# Minibinder variants against a Streptomyces HAD family phosphatase

The target was a HAD family phosphatase from Streptomyces.

Target sequence (possibly a single domain): MPTARRIVLFDLFGVIARQQSPGAQEKMAARCQAPTEDFTAAYWACRPPYDAGRLSATEYWTAVLGRLCRPADPDTVEELRLTDIDSWSRVDGRMVAYVRSLRETAEVALLSNIPADHADAFLAAQPWLHELDLVALSGRIKVAKPDPAAFLH

Starting minibinder: MTEEQKEKADDSLRKLVEALKKRSSKLLVKASAEFFSTDGDNAIVIYHLHLINKEDGKEIDIEIIENVR

This is the structural model for those sequences.
């Protein structure tokens, strides 16, 4: 009996990966000598083009620091960049196991809006991602999430 | 899950179904959304899409699993 083709598409953050580590915004704000509320507002205001791959990490952090009226020296930018990457690096191991097991019965794709440098770090830390049928990370490919209709070919 | 989150998810599903129908008039689309709360305030939506190509009868089951904001 033919069965329907089964495809499962996962978002990353809040599904397989945990949300940003508690306290990360406060830590980065302190590095900028800025109130956490002001830092968080700048962080998210500048974020969409970075998540879409239209800004480099340097461009993004320069924009954030500019909103805070702080200099964007290379050491500060690199510290913020690495702290931010680390703060999004936690995965739910049970979800990872579930995702890997689904490939026995389904095609599995991961689709995420994620900056290019975050994507590179995540791929290096999570080699099971190379086992999936599709991995589309917006920052690496500079496009929106794939249209599900593409699977109709 | 809040009423605002449900409205946002319903709107997203409606737009997805419309996009699929625009790509081919030969598709039958059955769609629904299923919501889960996890421990804490995190919420997950699963969009279920069942697509049938009217020309050849091929069927595709698609699940899209997202965090609800």

All structures and binding changes described here were predicted computationally, and none was measured in the lab.

## Leu16→Phe + Leu20→Gln + Glu59→Ile

This variant was predicted to bind the target better than the starting design, and it became the running best. In binder helix 1, Phe16 lost leucine's contact with target Pro148, and Gln20 only grazed target Ala149 and Leu152, where leucine had rested on Ala149. In binder strand 3, Ile59 kept the packing against target Ala4 and the backbone hydrogen bond to target Arg5. Binder Ile64 gained target Pro148, while binder Ile44 left target Val15. Isoleucine may suit a nonpolar alanine neighbour better than glutamate does, but its effect was not isolated.

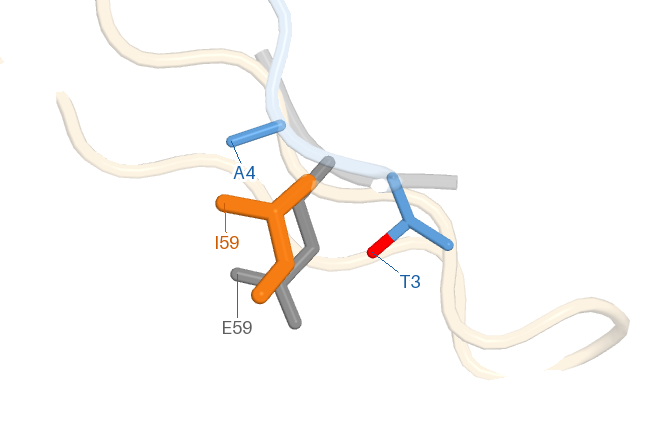
Glu59→Ile beside target Thr3 and Ala4, with the old side chain gray, the new one orange and target residues blue. These views use one predicted model apiece and draw its polar contacts as dashes; some don't hold up in repeat predictions, and the text doesn't count them.

## Gln20→Asn + Arg23→Glu + Glu63→Ile + Glu66→Tyr

These mutations sent predicted binding far below the running best. Binder strand 3 lost two salt bridges, from Glu63 to target Arg6 and from Glu66 to target Lys145, although binder Asp61 picked up Arg6. In helix 1, both Asn20 and Glu23 lost touch with target Ala149. Poorer charge pairing and looser helix packing could each have contributed.

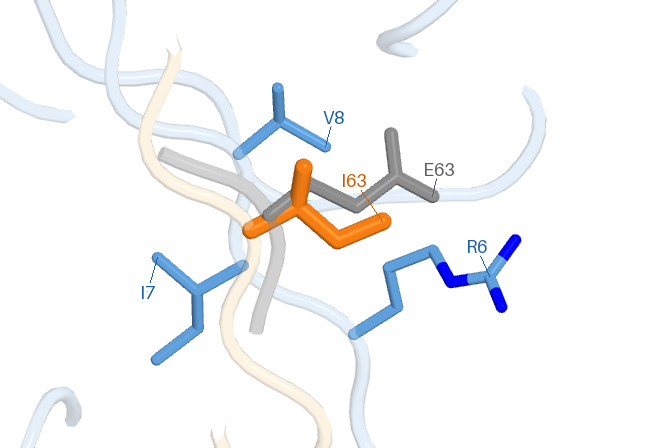
Glu63→Ile with target Arg6, Ile7 and Val8.

## Asn42→Ser + Ile59→Val + Ile62→Gln

Applied to the running best, this set was predicted to be highly detrimental to binding. The binder could not be placed reliably, leaving its new contacts unknown. Previously, binder Asn42 in strand 2 had brushed target Gln19, Ile59 had lain against target Ala4, and Ile62 in strand 3 against target Leu152. A polar glutamine facing that leucine was one plausible cause.

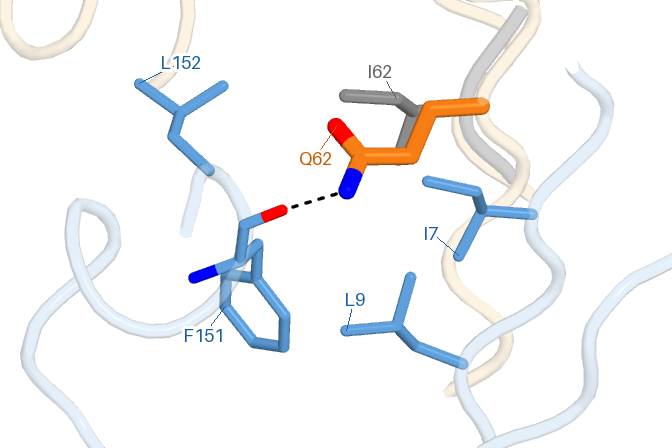
Ile62→Gln with target Ile7, Leu9, Phe151 and Leu152.

## Arg23→Val + Ile59→Phe + Ile64→Met + Ile65→Val

With these mutations, the modelled complex seemed much more loosely bound, and its geometry was too uncertain to interpret. All four original binder residues had packed against the target: Arg23 on Ala149, Ile59 on Ala4, Ile64 on Leu9 and Pro148, and Ile65 on Val8 and Phe10. Reshaping three strand 3 side chains at once may have spoiled the fit, even though they stayed hydrophobic.

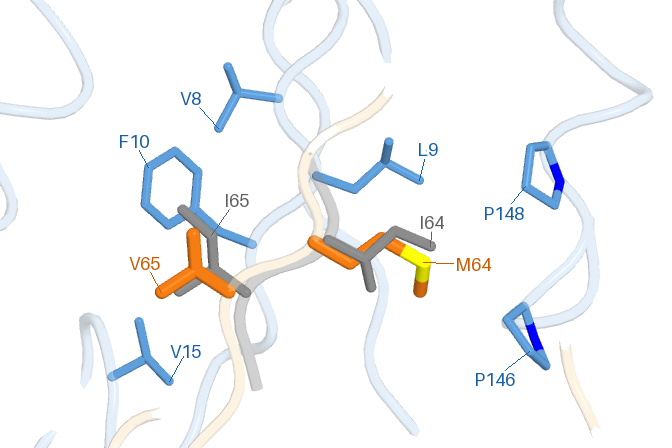
Ile65→Val and Ile64→Met with target Val8, Leu9, Phe10 and Pro148.

## Ile60→Thr + Ile64→Val + Ile65→Val

This strand 3 variant was predicted to be about as good a binder as the running best, and it was not kept. Binder Thr60 leaned on target Arg5 instead of Ile7. Each valine, one carbon smaller than isoleucine, dropped a packing partner: Val64 kept target Pro148 but lost Leu9, and Val65 kept target Phe10 but lost Val8. The backbone hydrogen bonds from position 65 to target Leu9 and Asp11 survived.

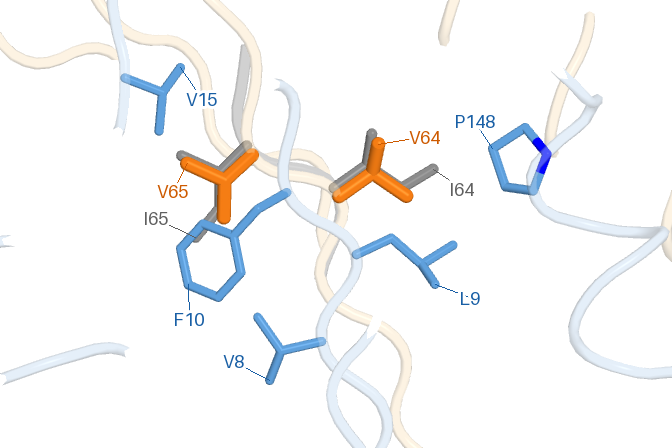
Ile65→Val and Ile64→Val with target Val8, Leu9, Phe10 and Pro148.

## Gln20→Val + Ile60→Met + Asp61→Trp + Glu66→Asn

On the binder, these changes brought computed binding sharply down from the running best. Met60 reached beyond target Ile7 to Arg5, Phe151 and Leu152, and its strand neighbour Trp61 added packing on target Arg6. However, binder Asn66 lost the salt bridge to target Lys145 and only skimmed Asp11, while binder Val20 had just a faint contact with target Leu152. The contacts did not single out a cause, but the extra packing was no guarantee of improvement.

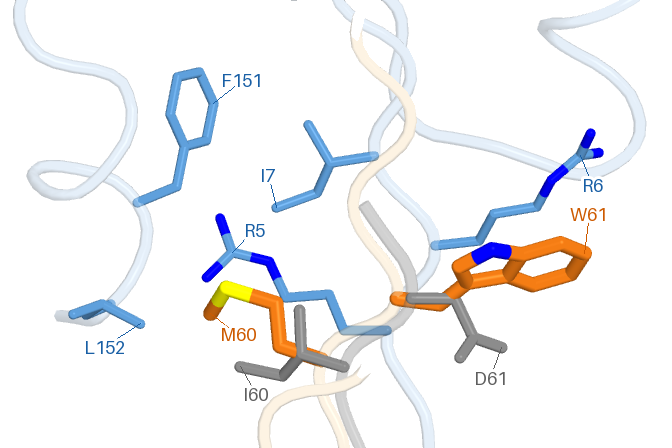
Ile60→Met and Asp61→Trp with target Arg5, Arg6, Ile7, Phe151 and Leu152.

## Asn42→Glu + Ile64→Val + Ile65→Asn

This combination was predicted to be very harmful to binding, and it gave no dependable arrangement of the two chains. Binder position 42, formerly near target Gln19, acquired a charge, and position 64, formerly on target Leu9 and Pro148, shrank. Binder Asn65 was a likely culprit, since asparagine is polar, favors strands less than isoleucine does, and is a poor match for target Val8 and Phe10.

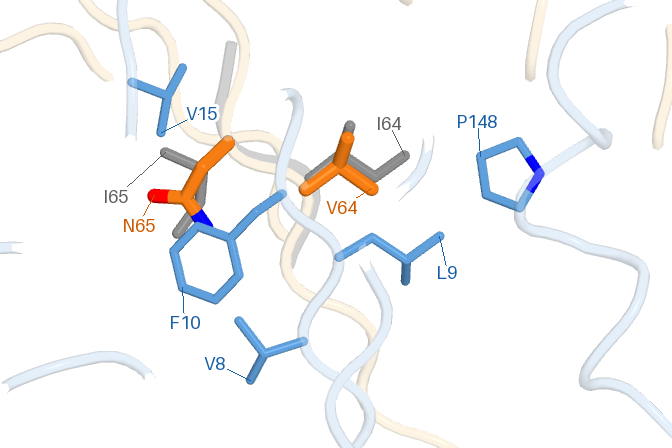
Ile65→Asn and Ile64→Val with target Val8, Leu9, Phe10 and Pro148.

## Ile60→Thr

With Ile60→Thr alone, the modelled complex seemed more tightly bound, and this became the running best. The binder side chain again moved from target Ile7 to Arg5, and binder Arg23 came off target Ala149. Threonine keeps the β-branching that suits a strand while offering a smaller, more polar surface, which may fit better beside arginine. The result suggested that the valines at 64 and 65 had together cancelled this benefit earlier.

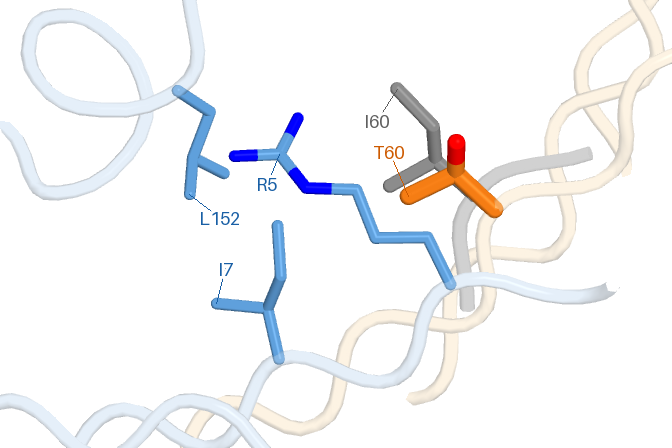
Ile60→Thr with target Arg5, Ile7 and Leu152.

## Asp41→Glu + His50→Arg + Glu66→Gln + Arg69→Gln

This variant was a better predicted binder than the running best, and all four mutations were carried forward. Binder positions 41 and 50, in strand 2, had no stable target contact before or after, and loop position 69 lost a glancing one with target Gln19. Binder Gln66 stayed against target Asp11 but gave up the salt bridge to Lys145. Removing a negative charge beside that aspartate may have helped, though the contacts alone did not explain the gain.

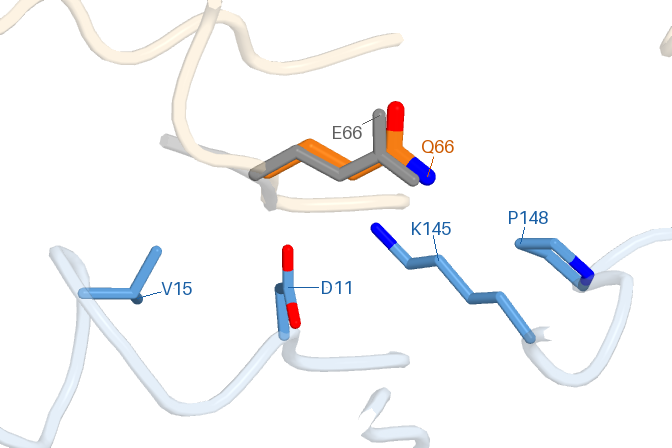
Glu66→Gln with target Asp11, Val15, Lys145 and Pro148.

## Ala19→Asn + Asn42→Ala + Ile62→Arg + Glu63→Tyr

These mutations took predicted binding down relative to the running best. Binder Tyr63 kept its backbone hydrogen bonds but could not replace glutamate's salt bridge to target Arg6, and binder Arg62 lay on target Ile7 rather than Leu152. Binder positions 19 (helix 1) and 42 lost light contacts with target Ala149 and Gln19, respectively. The missing ion pair and a charge on a hydrophobic patch were both plausible costs.

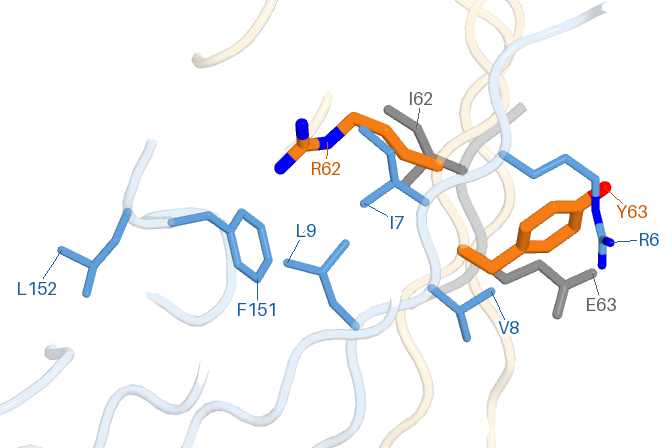
Glu63→Tyr and Ile62→Arg with target Arg6, Ile7, Val8 and Leu152.

## Lys54→Glu

Applied to this binder, Lys54→Glu was predicted to be roughly neutral for binding, and it was not retained. Neither side chain at this loop position engaged the target, which probably explained why reversing the charge mattered so little.

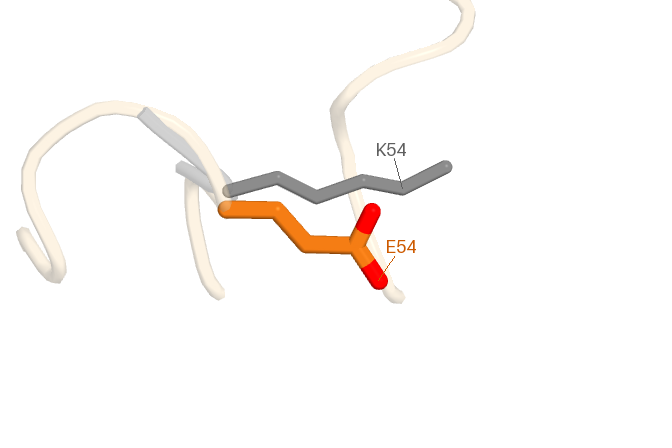
Lys54→Glu, with no target residue near enough to draw.

## Arg23→Val + Ile59→Leu + Ile64→Phe + Ile65→Gln

With this set, the predicted complex seemed far more loosely bound. Binder Val23 lost the hydrogen bond and packing that arginine now made with target His153, whereas Leu59 kept isoleucine's contacts. Binder Phe64 moved from target Pro148 to Leu9 and Asp11, Gln65 lost target Val8, and Asn67 lost its hydrogen bond to target Gln19. A bulky ring followed by a polar residue may have unsettled this end of strand 3.

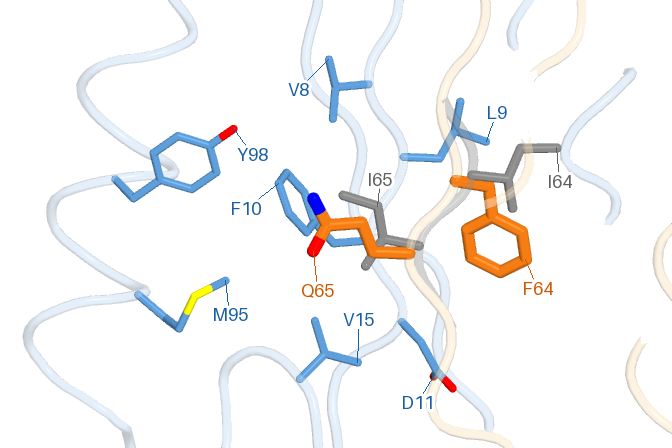
Ile65→Gln and Ile64→Phe with target Val8, Leu9, Phe10 and Asp11.

## Lys15→Glu + Ile64→Val + Asn67→Phe

This variant was computed to be a much worse binder than the running best. Binder position 15, in helix 1, stayed clear of the target, and Val64 traded target Pro148 for Leu9. In strand 3, Phe67 lay against target Gly14 and Gln19, but its ring could not supply asparagine's hydrogen bond to Gln19. Binder Ile65 and Gln66 also lost packing on target Val8 and Asp11, respectively, suggesting a disturbance along the strand.

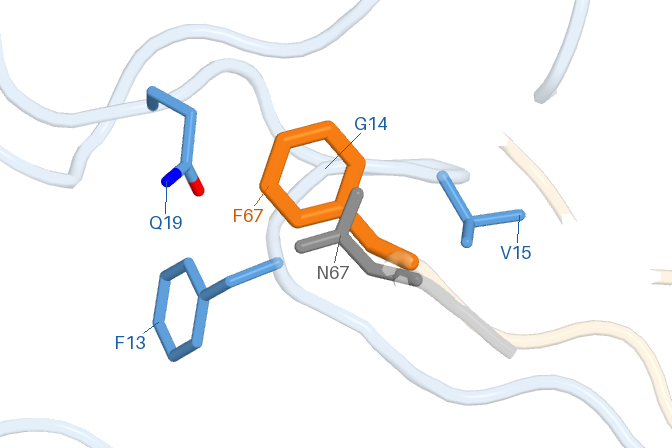
Asn67→Phe with target Phe13, Gly14, Val15 and Gln19.

## Lys54→Glu + Ile64→Val + Asn67→Phe

Here too, predicted binding fell far below the running best. Binder Val64 and Phe67 made the same contact exchanges, and Glu54 remained away from the target. Because Lys54→Glu alone had been neutral, the shared pair was probably responsible. Val64 had been tolerated in one earlier combination, which pointed tentatively to Phe67 and the missing hydrogen bond.

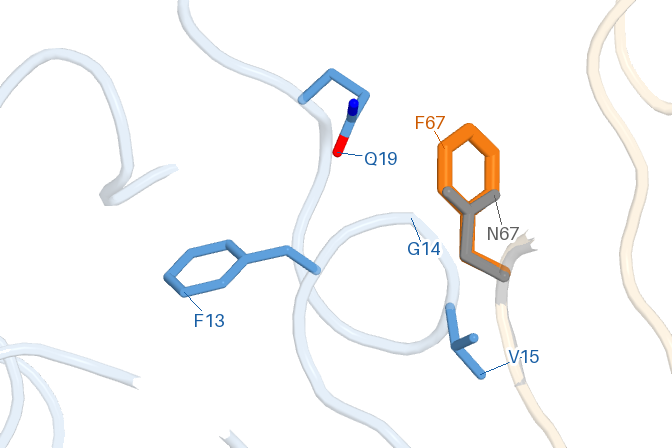
Asn67→Phe beside target Phe13, Gly14, Val15 and Gln19.

## Gln20→Leu

Restoring the starting leucine in helix 1 was predicted to be detrimental to binding. Binder Leu20 settled on target Leu152, which glutamine had only brushed, but binder Ile62 lost that same partner and Arg23 stopped packing on target His153. Leucine may have competed with strand 3 for one hydrophobic spot. This reversal suggested that Gln20 had contributed to the first variant's gain.

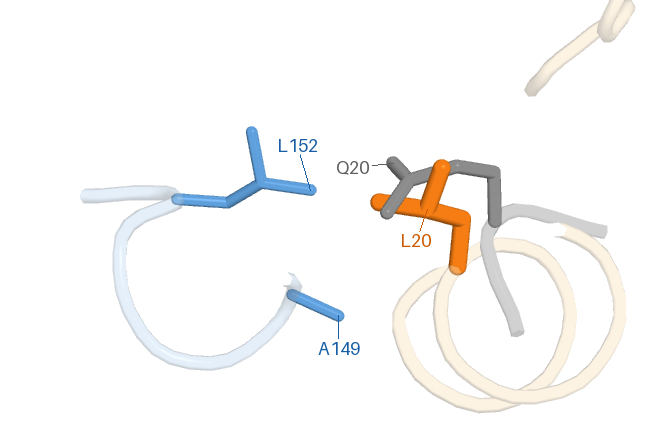
Gln20→Leu with target Ala149 and Leu152.

## Ile52→Val

With Ile52→Val, the modelled complex seemed about as tightly bound, and the running best stood. This strand 2 position had no lasting target contact in either form, so trimming one carbon presumably cost the interface little.

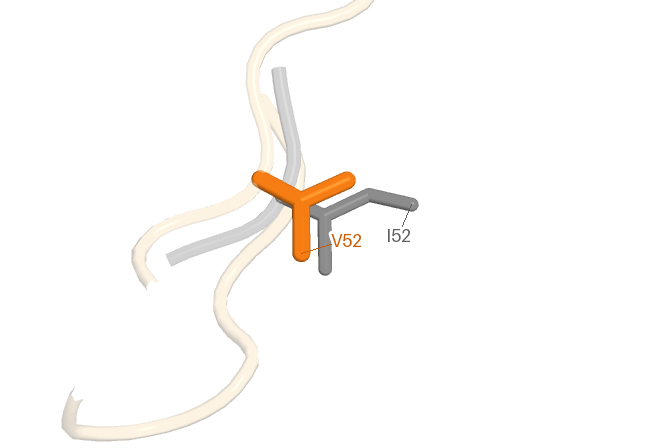
Ile52→Val, with no target residue close enough to show.

## Glu18→Asp + Arg23→Ala + His48→Tyr

This variant was expected to bind about as well as the running best, and it was not adopted. Binder positions 18 (helix 1) and 48 (strand 2) remained outside the interface. Ala23 gave up arginine's contacts with target His153, while binder Phe16 and Ala19 gained packing on target Ala149. Either the arginine contributed little or the new packing compensated.

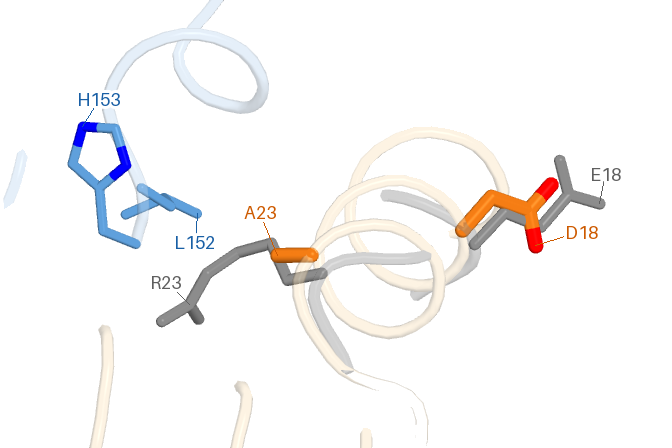
Arg23→Ala and Glu18→Asp with target Leu152 and His153.

## Phe16→Asn + Ile65→Leu + Gln66→Lys

These mutations lowered predicted binding against the running best. Binder Phe16 had by now come to rest on target Pro148, which Asn16 hardly reached. Leu65 kept target Phe10 but lost Val8, and Lys66 left target Asp11 and sat near target Lys145, where like charges probably repelled. New contacts from binder Thr38 to target Asp92, Arg94 and Met95 did not make up the difference.

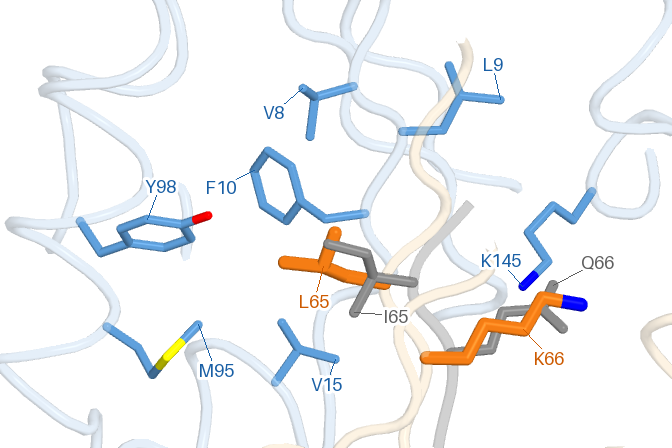
Ile65→Leu and Gln66→Lys with target Val8, Phe10, Met95 and Lys145.

## The final design

The overall best carried Leu16→Phe + Leu20→Gln + Asp41→Glu + His50→Arg + Glu59→Ile + Ile60→Thr + Glu66→Gln + Arg69→Gln. It was predicted to bind far better than the start, with a confidently modelled interface.

Final sequence: MTEEQKEKADDSLRKFVEAQKKRSSKLLVKASAEFFSTDGENAIVIYHLRLINKEDGKITDIEIIQNVQ

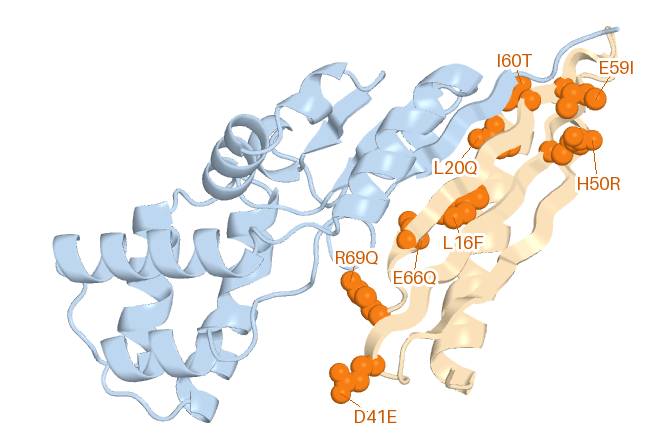
The whole final complex, with the target pale blue, the binder pale orange and side chains that differ from the start as orange spheres.

## What this target wants from a binder

The predictions favored a binder strand paired with the target's Arg5–Asp11 stretch, through backbone hydrogen bonds from binder positions 59, 61, 63 and 65. Along it, they favored isoleucines at 59, 62, 64 and 65, meeting target Ala4, Leu152, Pro148 and the Val8/Phe10 pair, respectively. Polar binder residues completed the strand: a small Thr60 by target Arg5 and Ile7, an acidic Glu63 for target Arg6, a neutral Gln66 by target Asp11, and a hydrogen-bonding Asn67 for target Gln19. In helix 1, Phe16 covered target Pro148, glutamine was preferred to leucine at 20, and Arg23 appeared replaceable.

The predictions disfavored variants with polar residues at binder positions 62 or 65, no acid at 63, lysine at 66, or bulky aromatics at 61, 64 or 67. Those mutations always came with others, so each is a caution rather than an isolated effect.